Redesigning an antibody against a chalcone isomerase domain-containing protein

The target was a chalcone isomerase domain-containing protein from Litorilituus sediminis: MKQVGSAKFSLLFWDIYESTLYTHSGTYSSLQSDSPVYFKIRYLRDISSQELIARTLEQWQHLAIPDEKIEQYSELLTDLWPDIKAGDSLALLKTASQSQFFFNDKAIGMVDNQQFGDDFLSIWLSTNTSQPALRRQLLGVQYDGS

The starting antibody Fv, numbered sequentially along each chain, was: VH: QVQLQESGPGLVKPSETLSLTCTVSGGSIGKGYPTWGWIRQPPGKGLEWIGSILLKNLTYYNPSLKSRVTISVDTSKNQFSLKMNSMTAADTAVYYCAREPLEYSDDMGKYVLAGFQYWGQGTLVTVSS VL: QSALTQPPSVSGAPGQRVAISCTGSSANIGAGNPVHWYQQLPRTAPKLLIYGNSKRPSGVPDRFSGSQSGTSASLVITGLQPEDEADYFCQSTDDRSAETVFGTGTKVTVL

The predicted pose of the binder on its target:
Amino acid sequence: MKQVGSAKFSLLFWDIYESTLYTHSGTYSSLQSDSPVYFKIRYLRDISSQELIARTLEQWQHLAIPDEKIEQYSELLTDLWPDIKAGDSLALLKTASQSQFFFNDKAIGMVDNQQFGDDFLSIWLSTNTSQPALRRQLLGVQYDGS
Amino acid sequence: QVQLQESGPGLVKPSETLSLTCTVSGGSIGKGYPTWGWIRQPPGKGLEWIGSILLKNLTYYNPSLKSRVTISVDTSKNQFSLKMNSMTAADTAVYYCAREPLEYSDDMGKYVLAGFQYWGQGTLVTVSS
Amino acid sequence: QSALTQPPSVSGAPGQRVAISCTGSSANIGAGNPVHWYQQLPRTAPKLLIYGNSKRPSGVPDRFSGSQSGTSASLVITGLQPEDEADYFCQSTDDRSAETVFGTGTKVTVL
């Protein structure tokens, strides 16, 4: 797979994480694409699984994902996500029908829910993302301004 | 829309601990990436930043006060707090709580402070025996 | 403990222009960290006047302007009015000490 773009999320004095988006073409089309998307986050600080899940739920609330879905997703993530130490990576391979999580490049579990991958990636890639600068960097120049 | 209100004692004895609480209304303290800060002003003097907290656990403090200051967040009460140990007469001041958001800086490639837009009305704390 | 340096006072007649300097270092203003300005009327909390070096919040008149160059910043008030008599403070971030720093403060007097 080819890199589409990458972004570092830094707040004031702290680097929080680096993220990289990959596709087969090296470009990204809309979230309705059936082509595989690989999204990898390398964390630069320790974060507990409970805190990571809480931040994820907040982002889905910002995107107006229905509470019913958020509750279902929270239970799935509680079973899958480990505590993070600085230097660890967490990645999602999204296909048309399912999503596979990787921790430090090792498969840790699959989410067999067709909507989950799009809802998860929308945190970074939606036009309504709370992080529009990160979105521009992840999508590269060809998607900026749409 | 966002409103902040300080609460706590107005009189503290020397060597004792000051405990102040800031109650936030018109918005959730746990949402987004604002910073929550404490600033003080001795009578007739300038502003001195005490410390701030981001994401409930990223604290940063005035280095001259750091050894005796703790700032914490209670999201269930929508409050953040200041504790300052070993109070002296020099600590007599008006204490403000305030909210300072982050904005992305393209030039610096990161989120940076964007100024304290929301302030409490301030509370006078007198340190006297 | 660190502070940005401001003149203790400046004065001007109504309608005139005053400028307030805010001098920092390579660790704060000179590192590219933005400068913010506050107006404080007697017995009130500070009010954000300028942020991000030169941006005005809604409701702040355009006779207030800010700029930054090198390790310093400046607040300019044109068309000085009696209600501009107040204390003014600058603020920035210091990267070396990982802190917020305020300026020493400037009293503006309208003659």
């Amino acid at each position: 797979m080819k890199q589409v773009g990458s972004a570092k999320f830094s707040l004031l004095f702290w680097d929080i994480y680096e993220s990289t988006l990959y596709t087969h073409s090296g470009t990204y089309s809309s979230l309705q694409s059936d082509s595989p998307v690989y999204f990898k986050i390398r964390y630069l600080r320790d974060i507990s699984s409970q805190e990571l899940i809480a931040r994820t739920l907040e982002q889905w609330q910002h995107l107006a994902i229905p509470d019913e879905k958020i509750e279902q997703y929270s239970e799935l993530l509680t079973d899958l996500w480990p505590d993070i130490k600085a230097g660890d990576s967490l990645a999602l391979l999204k296909t048309a029908s399912q999503s596979q999580f990787f921790f430090n490049d090792k498969a840790i579990g699959m989410v067999d829910n067709q909507q989950f991958g799009d809802d998860f990636l929308s945190i970074w890639l939606s036009t309504n993302t709370s992080q529009p600068a990160l979105r521009r960097q992840l999508l590269g120049v060809q998607y900026d301004g749409s | 829309q966002v409103q902040l209100q300080e609460s706590g004692p107005g009189l503290v004895k020397p060597s004792e601990t000051l405990s102040l609480t800031c109650t936030v209304s018109g918005g959730s303290i746990g949402k987004g990436y604002p910073t929550w800060g404490w600033i003080r002003q001795p009578p007739g003097k300038g502003l001195e930043w005490i410390g701030s907290i981001l994401l409930k656990n990223l604290t940063y403090y005035n280095p001259s006060l750091k050894s005796r200051v703790t700032i914490s967040v209670d999201t269930s009460k929508n409050q953040f707090s200041l504790k300052m140990n070993s109070m002296t007469a020099a600590d007599t001041a008006v204490y403000y709580c305030a909210r300072e958001p982050l904005e992305y800086s393209d030039d610096m490639g990161k989120y940076v402070l964007a100024g304290f837009q929301y302030w409490g009305q301030g509370t006078l704390v007198t340190v006297s025996s | 403990q660190s502070a940005l340096t401001q003149p203790p006072s400046v004065s001007g007649a109504p309608g005139q222009r005053v400028a307030i300097s805010c001098t920092g270092s390579s660790a704060n203003i000179g590192a590219g960290n933005p400068v913010h300005w506050y107006q404080q009327l007697p017995r009130t909390a500070p009010k954000l006047l300028i942020y991000g070096n030169s941006k005005r919040p809604s409701g702040v008149p355009d006779r207030f302007s800010g700029s930054q160059s090198g390790t310093s910043a400046s607040l300019v008030i044109t068309g000085l009015q009696p209600e501009d008599e107040a204390d003014y403070f600058c603020q920035s971030t210091d990267d070396r000490s990982a802190e917020t720093v305020f300026g020493t403060g400037t009293k503006v007097t309208v003659l």

No experiment stands behind these structures or binding outcomes; all are predictions.

The first design changed heavy-chain leucine 54 to isoleucine, heavy-chain leucine 58 to proline and light-chain aspartate 94 to serine. The predicted consequence was much weaker binding. Leu54 had touched target Leu11 and Trp14, whereas Ile54 reached only Trp14. Pro58 still met that tryptophan, but Ser94 made no lasting contact, and the antibody shifted. Earlier side-chain branching or proline's rigidity may have disturbed the fit. The starting antibody remained the working design.

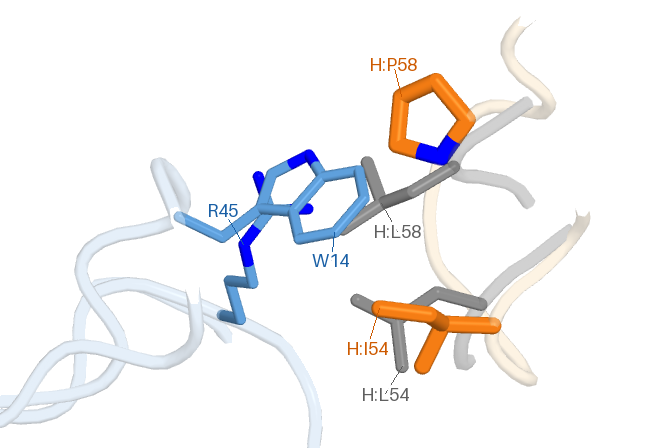
Heavy-chain leucine 54 to isoleucine and leucine 58 to proline near target Trp14 and Arg45, with overlaid old side chains gray, new ones orange and target residues blue. Dashes in these pictures mark polar contacts in a single prediction; the text goes by what most predictions agree on, which may be fewer bonds.

Next came heavy-chain leucine 54 to glutamate, heavy-chain leucine 113 to phenylalanine and light-chain glutamate 99 to tyrosine. The computed expectation was greatly weakened binding. No reliable pose emerged, so the new contacts were unknown. Placing a charge against nonpolar target Leu11 and Trp14, where Leu54 had sat, was one plausible cost.

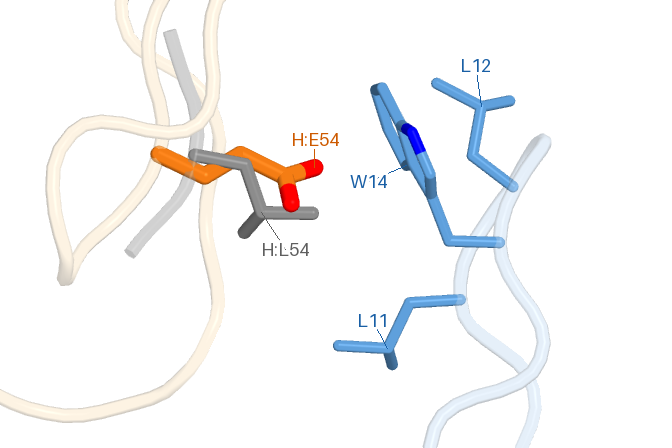
Heavy-chain leucine 54 to glutamate, laid onto the earlier pose beside target Leu11, Leu12 and Trp14.

Heavy-chain asparagine 57 to glutamate, assessed against the target, gave essentially no change in predicted affinity. Asn57, in CDR-H2, had only grazed target Arg55, and Glu57 found no steady partner. An opposite charge nearby did not guarantee a salt bridge, and the replacement was dropped.

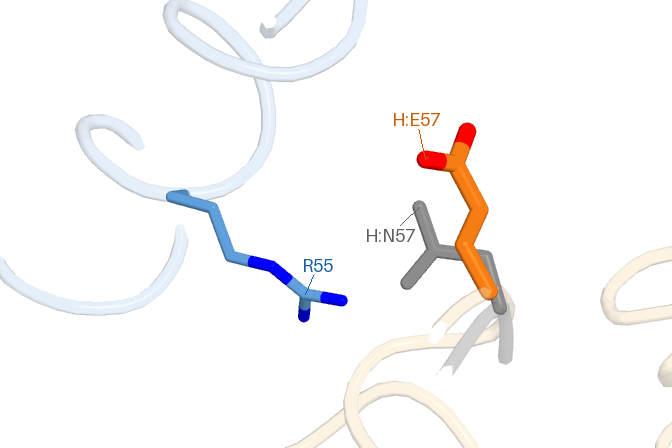
Heavy-chain asparagine 57 to glutamate near target Arg55.

Heavy-chain leucine 58 to tryptophan and light-chain glutamate 99 to tryptophan were compared together with the working design; the computed outcome was strongly negative for binding. Trp58 kept leucine's contact with target Trp14 and added target Ile16 and Arg45, while position 99 still only brushed target Phe13. These contacts did not explain the loss.

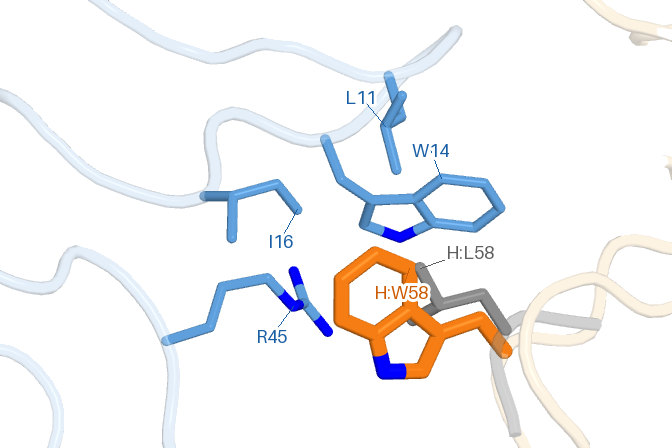
Heavy-chain leucine 58 to tryptophan near target Trp14, Ile16 and Arg45.

For heavy-chain tyrosine 33 to phenylalanine with light-chain aspartate 94 to isoleucine, the predicted verdict was detrimental. Phe33 still lay against target Phe9 and Leu11 but lacked the hydroxyl that had bonded to target Gln131. Ile94 lost a faint touch on target Phe13. Elsewhere, heavy-chain Lys110 and Tyr111 lost hydrogen bonds to the target backbone, which may have mattered more.

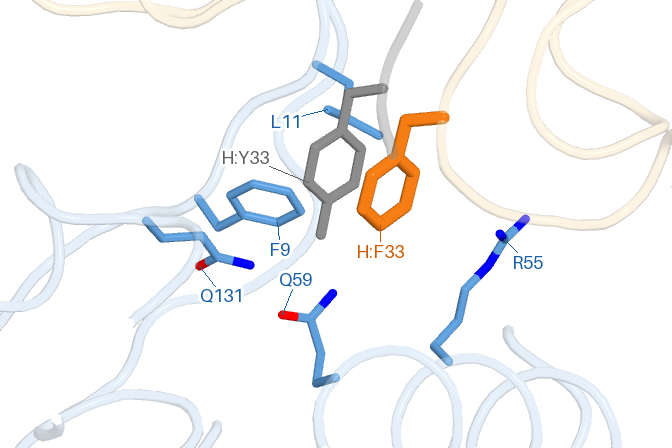
Heavy-chain tyrosine 33 to phenylalanine near target Phe9, Leu11 and Gln131.

With heavy-chain tyrosine 60 to asparagine, lysine 110 to arginine and tyrosine 111 to valine, predicted affinity sank far below that of the working design. Tyr60 had covered target Leu12, Phe13 and Trp14, and Tyr111 had covered target Phe9 and Leu11. The new complex could not be placed confidently, but removing both rings probably sacrificed much hydrophobic packing.

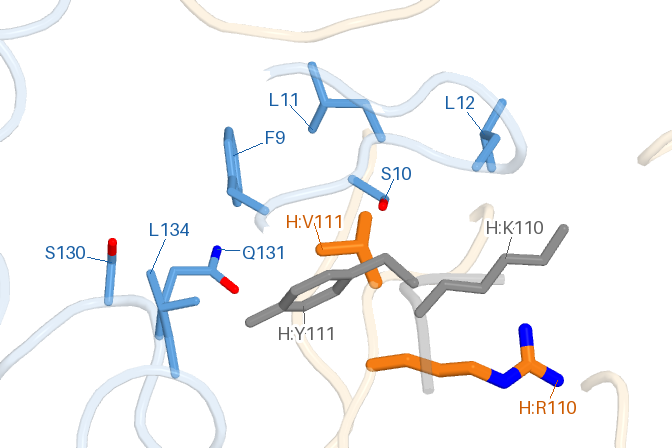
Heavy-chain tyrosine 111 to valine and lysine 110 to arginine near target Phe9 through Leu12.

Changing heavy-chain tyrosine 33 to valine had the modelled consequence of preserving binding. Valine gave up the packing on target Phe9 and the bond to Gln131, and only skimmed Leu11 and Arg55. The backbone of heavy-chain Gly30 gained a bond to target Arg55, perhaps compensating. Tyrosine's hydroxyl thus seemed dispensable, though the working design kept Tyr33.

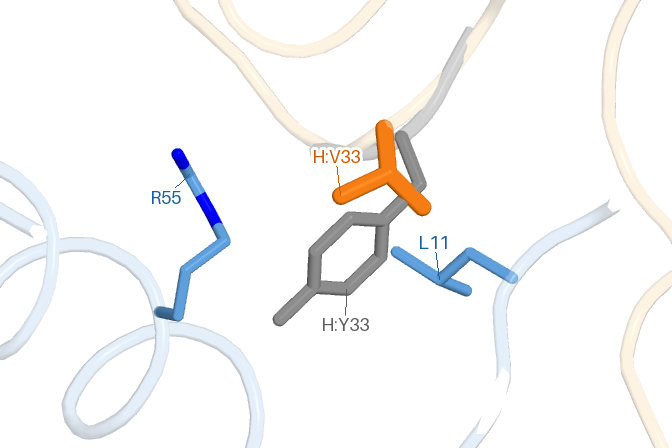
Heavy-chain tyrosine 33 to valine, overlaid near target Leu11 and Arg55.

Heavy-chain asparagine 57 to arginine, tyrosine 104 to leucine and lysine 110 to threonine were together expected to weaken binding. Arg57 gained a bond to the backbone of target Asp46. However, Leu104 traded target Ala133 and Gln137 for Pro132, Thr110 lost the bond to target Leu12, and heavy-chain Asp106 lost its salt bridge to target Arg136. These CDR-H3 losses apparently outweighed the gains.

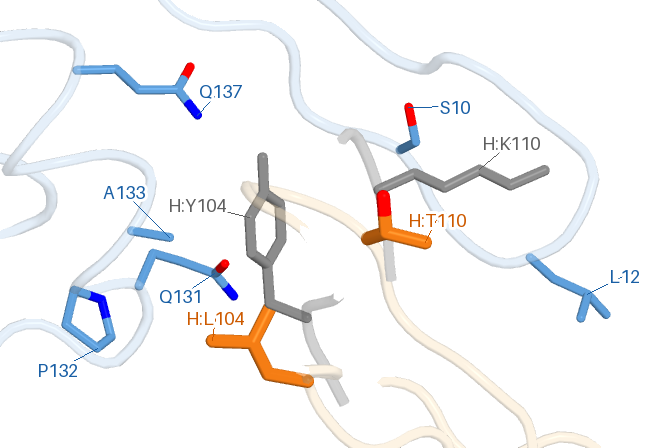
Heavy-chain tyrosine 104 to leucine and lysine 110 to threonine near target Ser10, Leu12, Pro132 and Ala133.

The design with heavy-chain lysine 31 to arginine and light-chain alanine 98 to arginine showed a gain in predicted affinity. Lys31 had lacked a steady partner, whereas Arg31 lightly touched target Arg55 and Glu58. Arg98 kept alanine's packing on target Phe13 and was long enough to hydrogen-bond to its backbone. Either could have helped, and both entered the working design.

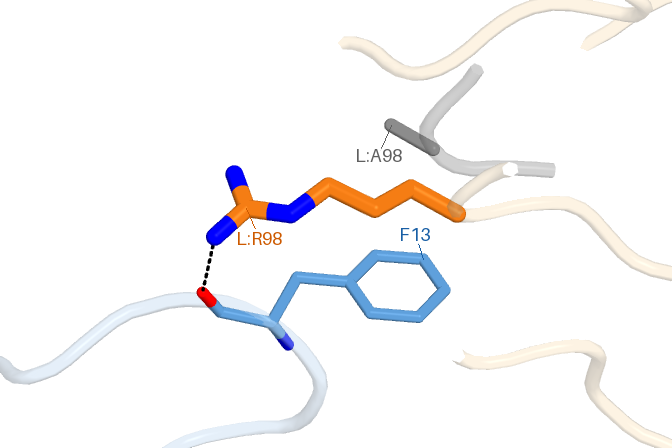
Light-chain alanine 98 to arginine near target Phe13.

Heavy-chain leucine 113 to alanine was computed against this new working design, and the predicted outcome was positive for binding. Leu113 had pressed on target Leu12; alanine scarcely reached it, and heavy-chain Lys110 now packed there. Trimming the side chain may have let CDR-H3 settle more comfortably. Ala113 was carried forward.

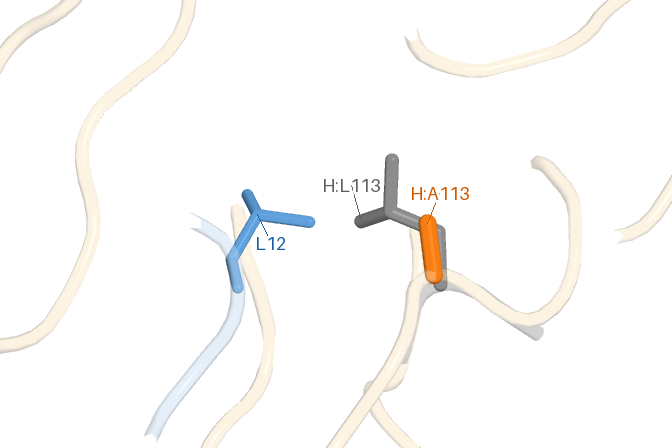
Heavy-chain leucine 113 to alanine near target Leu12.

For light-chain arginine 98 to lysine, the predicted verdict was inconsequential. Lysine stayed against target Phe13 without the backbone bond, while heavy-chain Arg31 gained a bond to target Gln61. The lost bond therefore appeared unnecessary. The working design was unchanged.

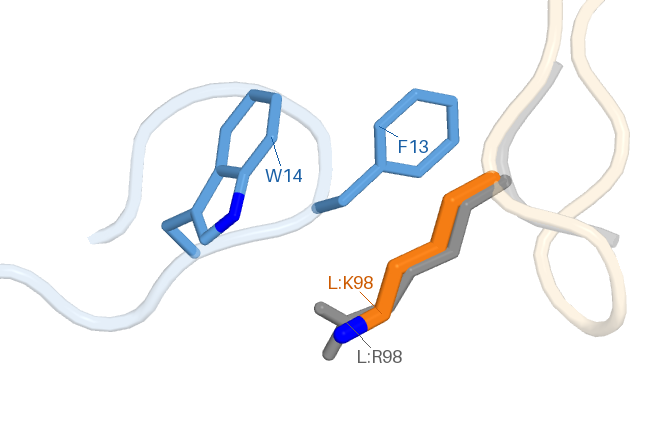
Light-chain arginine 98 to lysine near target Phe13 and Trp14.

With heavy-chain proline 34 to lysine, heavy-chain tyrosine 104 to phenylalanine and light-chain arginine 98 to lysine, predicted affinity rose above that of the working design. Phe104 kept the packing on target Gln131, Pro132 and Ala133, and rested against Leu134 where tyrosine had bonded to its backbone. Lys34, like proline, made no stable contact, and Lys98 again met target Phe13. Since Lys98 alone had been neutral, a better nonpolar fit at 104 or an indirect effect at 34 seemed likelier causes. All three were kept.

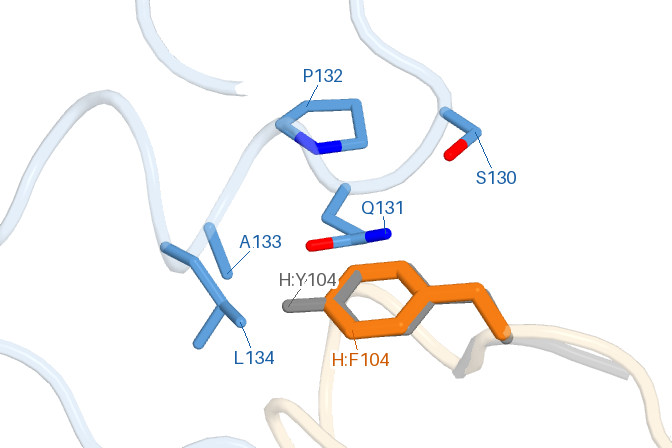
Heavy-chain tyrosine 104 to phenylalanine near target Ser130 through Leu134.

The next design changed heavy-chain aspartate 106 to glutamine, light-chain aspartate 94 to methionine and light-chain lysine 98 to phenylalanine. The computed consequence was far weaker binding. Neutral Gln106 could not keep the salt bridge to target Arg136, and heavy-chain Phe104 lost much of its packing nearby. Met94 had no steady partner. Phe98 added contact with target Leu12, apparently too little to compensate.

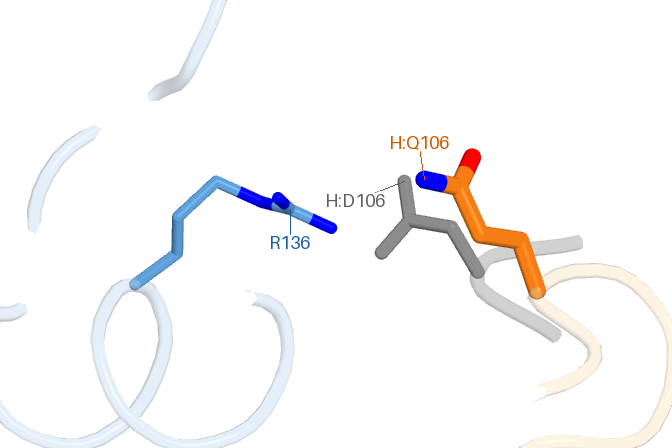
Heavy-chain aspartate 106 to glutamine, overlaid near target Arg136.

Heavy-chain glycine 30 to serine, heavy-chain leucine 102 to tyrosine and light-chain lysine 98 to tyrosine were together expected to weaken binding sharply. Tyr102 still met target Leu11 and Leu12, and Tyr98 still met target Phe13. But the backbones of heavy-chain residues 30 and 32 lost their bonds to target Arg55 and Glu58. Serine may have restricted CDR-H1, or the larger rings may have displaced it.

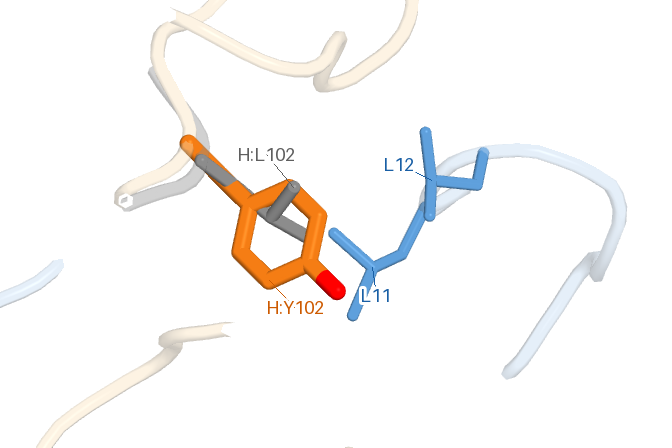
Heavy-chain leucine 102 to tyrosine, overlaid near target Leu11 and Leu12.

Heavy-chain tyrosine 60 to valine with tyrosine 111 to asparagine gave a large loss in predicted affinity. Val60 lost contact with target Leu12. Asn111 kept the hydrogen bonds to target Ser10, Leu12 and Gln131 but no longer covered Phe9. This suggested that hydrogen bonds could not substitute for aromatic packing here.

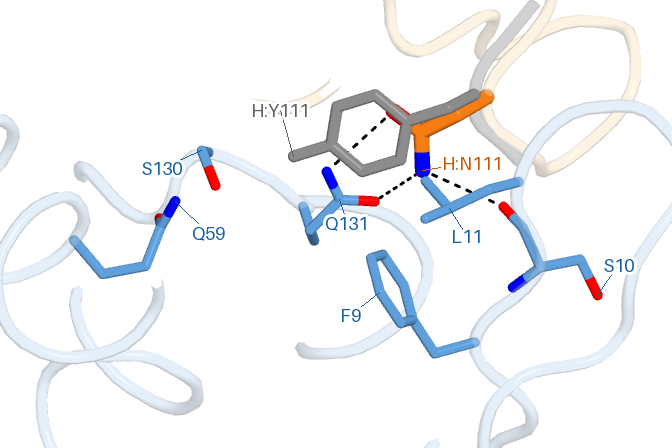
Heavy-chain tyrosine 111 to asparagine near target Phe9, Ser10, Leu11 and Gln131.

Heavy-chain phenylalanine 104 to aspartate, heavy-chain lysine 110 to valine and light-chain glutamate 99 to tryptophan were compared with the working design; the computed outcome was strongly negative for binding. Asp104 only grazed the patch that phenylalanine had covered, Val110 lost its hold on target Leu12, and Trp99 remained marginal. Heavy-chain Asp106 also lost its salt bridge. A short, charged side chain probably suited target Pro132 and Ala133 poorly.

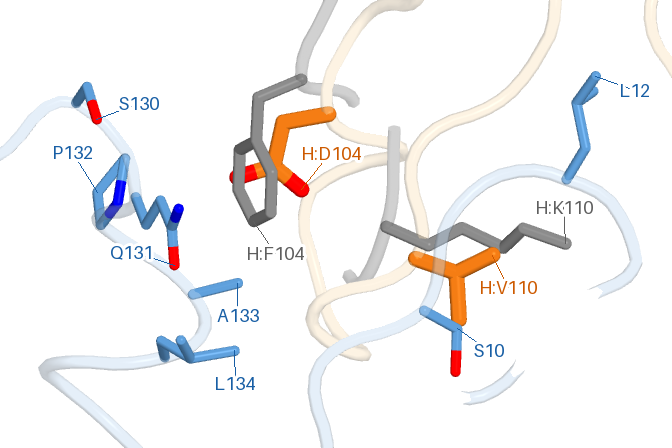
Heavy-chain phenylalanine 104 to aspartate and lysine 110 to valine near target Ser10, Leu12, Pro132 and Ala133.

The best design overall carried heavy-chain Arg31, Lys34, Phe104 and Ala113 with light-chain Lys98. It was predicted to bind far better than the start, through a confidently modelled interface: VH: QVQLQESGPGLVKPSETLSLTCTVSGGSIGRGYKTWGWIRQPPGKGLEWIGSILLKNLTYYNPSLKSRVTISVDTSKNQFSLKMNSMTAADTAVYYCAREPLEFSDDMGKYVAAGFQYWGQGTLVTVSS VL: QSALTQPPSVSGAPGQRVAISCTGSSANIGAGNPVHWYQQLPRTAPKLLIYGNSKRPSGVPDRFSGSQSGTSASLVITGLQPEDEADYFCQSTDDRSKETVFGTGTKVTVL

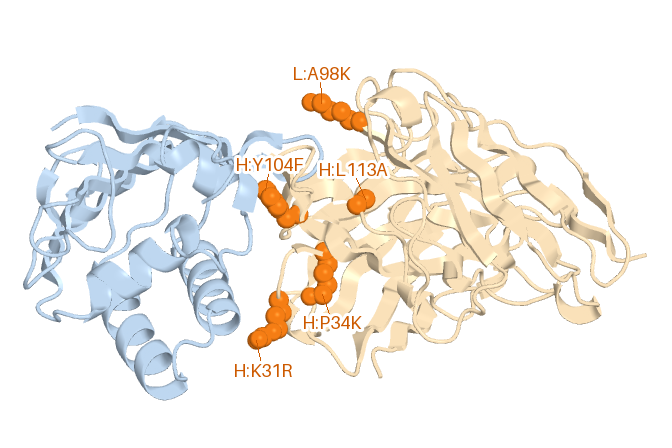
The final complex, with the target pale blue, the antibody pale orange and the replaced side chains as orange spheres.

The predictions favored hydrophobic cover over target Phe9 and Leu11 through Trp14, supplied by heavy-chain Tyr60 and Tyr111 and leucines 54, 58 and 102, with heavy-chain Lys110 and Tyr111 bonding to the target backbone. Around target Pro132 through Arg136, they favored a nonpolar ring at heavy-chain 104 and an acid at 106. They also favored a small side chain at heavy-chain 113, the only gain isolated to one replacement, and accepted either arginine or lysine at light-chain 98. Heavy-chain 33 tolerated valine, and 57 tolerated glutamate.

The predictions disfavored designs that removed the rings at heavy-chain 60 and 111, put charge at heavy-chain 54 or 104, broke the salt bridge to target Arg136, or replaced light-chain Asp94 or Glu99. Those changes always came with others, so their individual costs remained uncertain.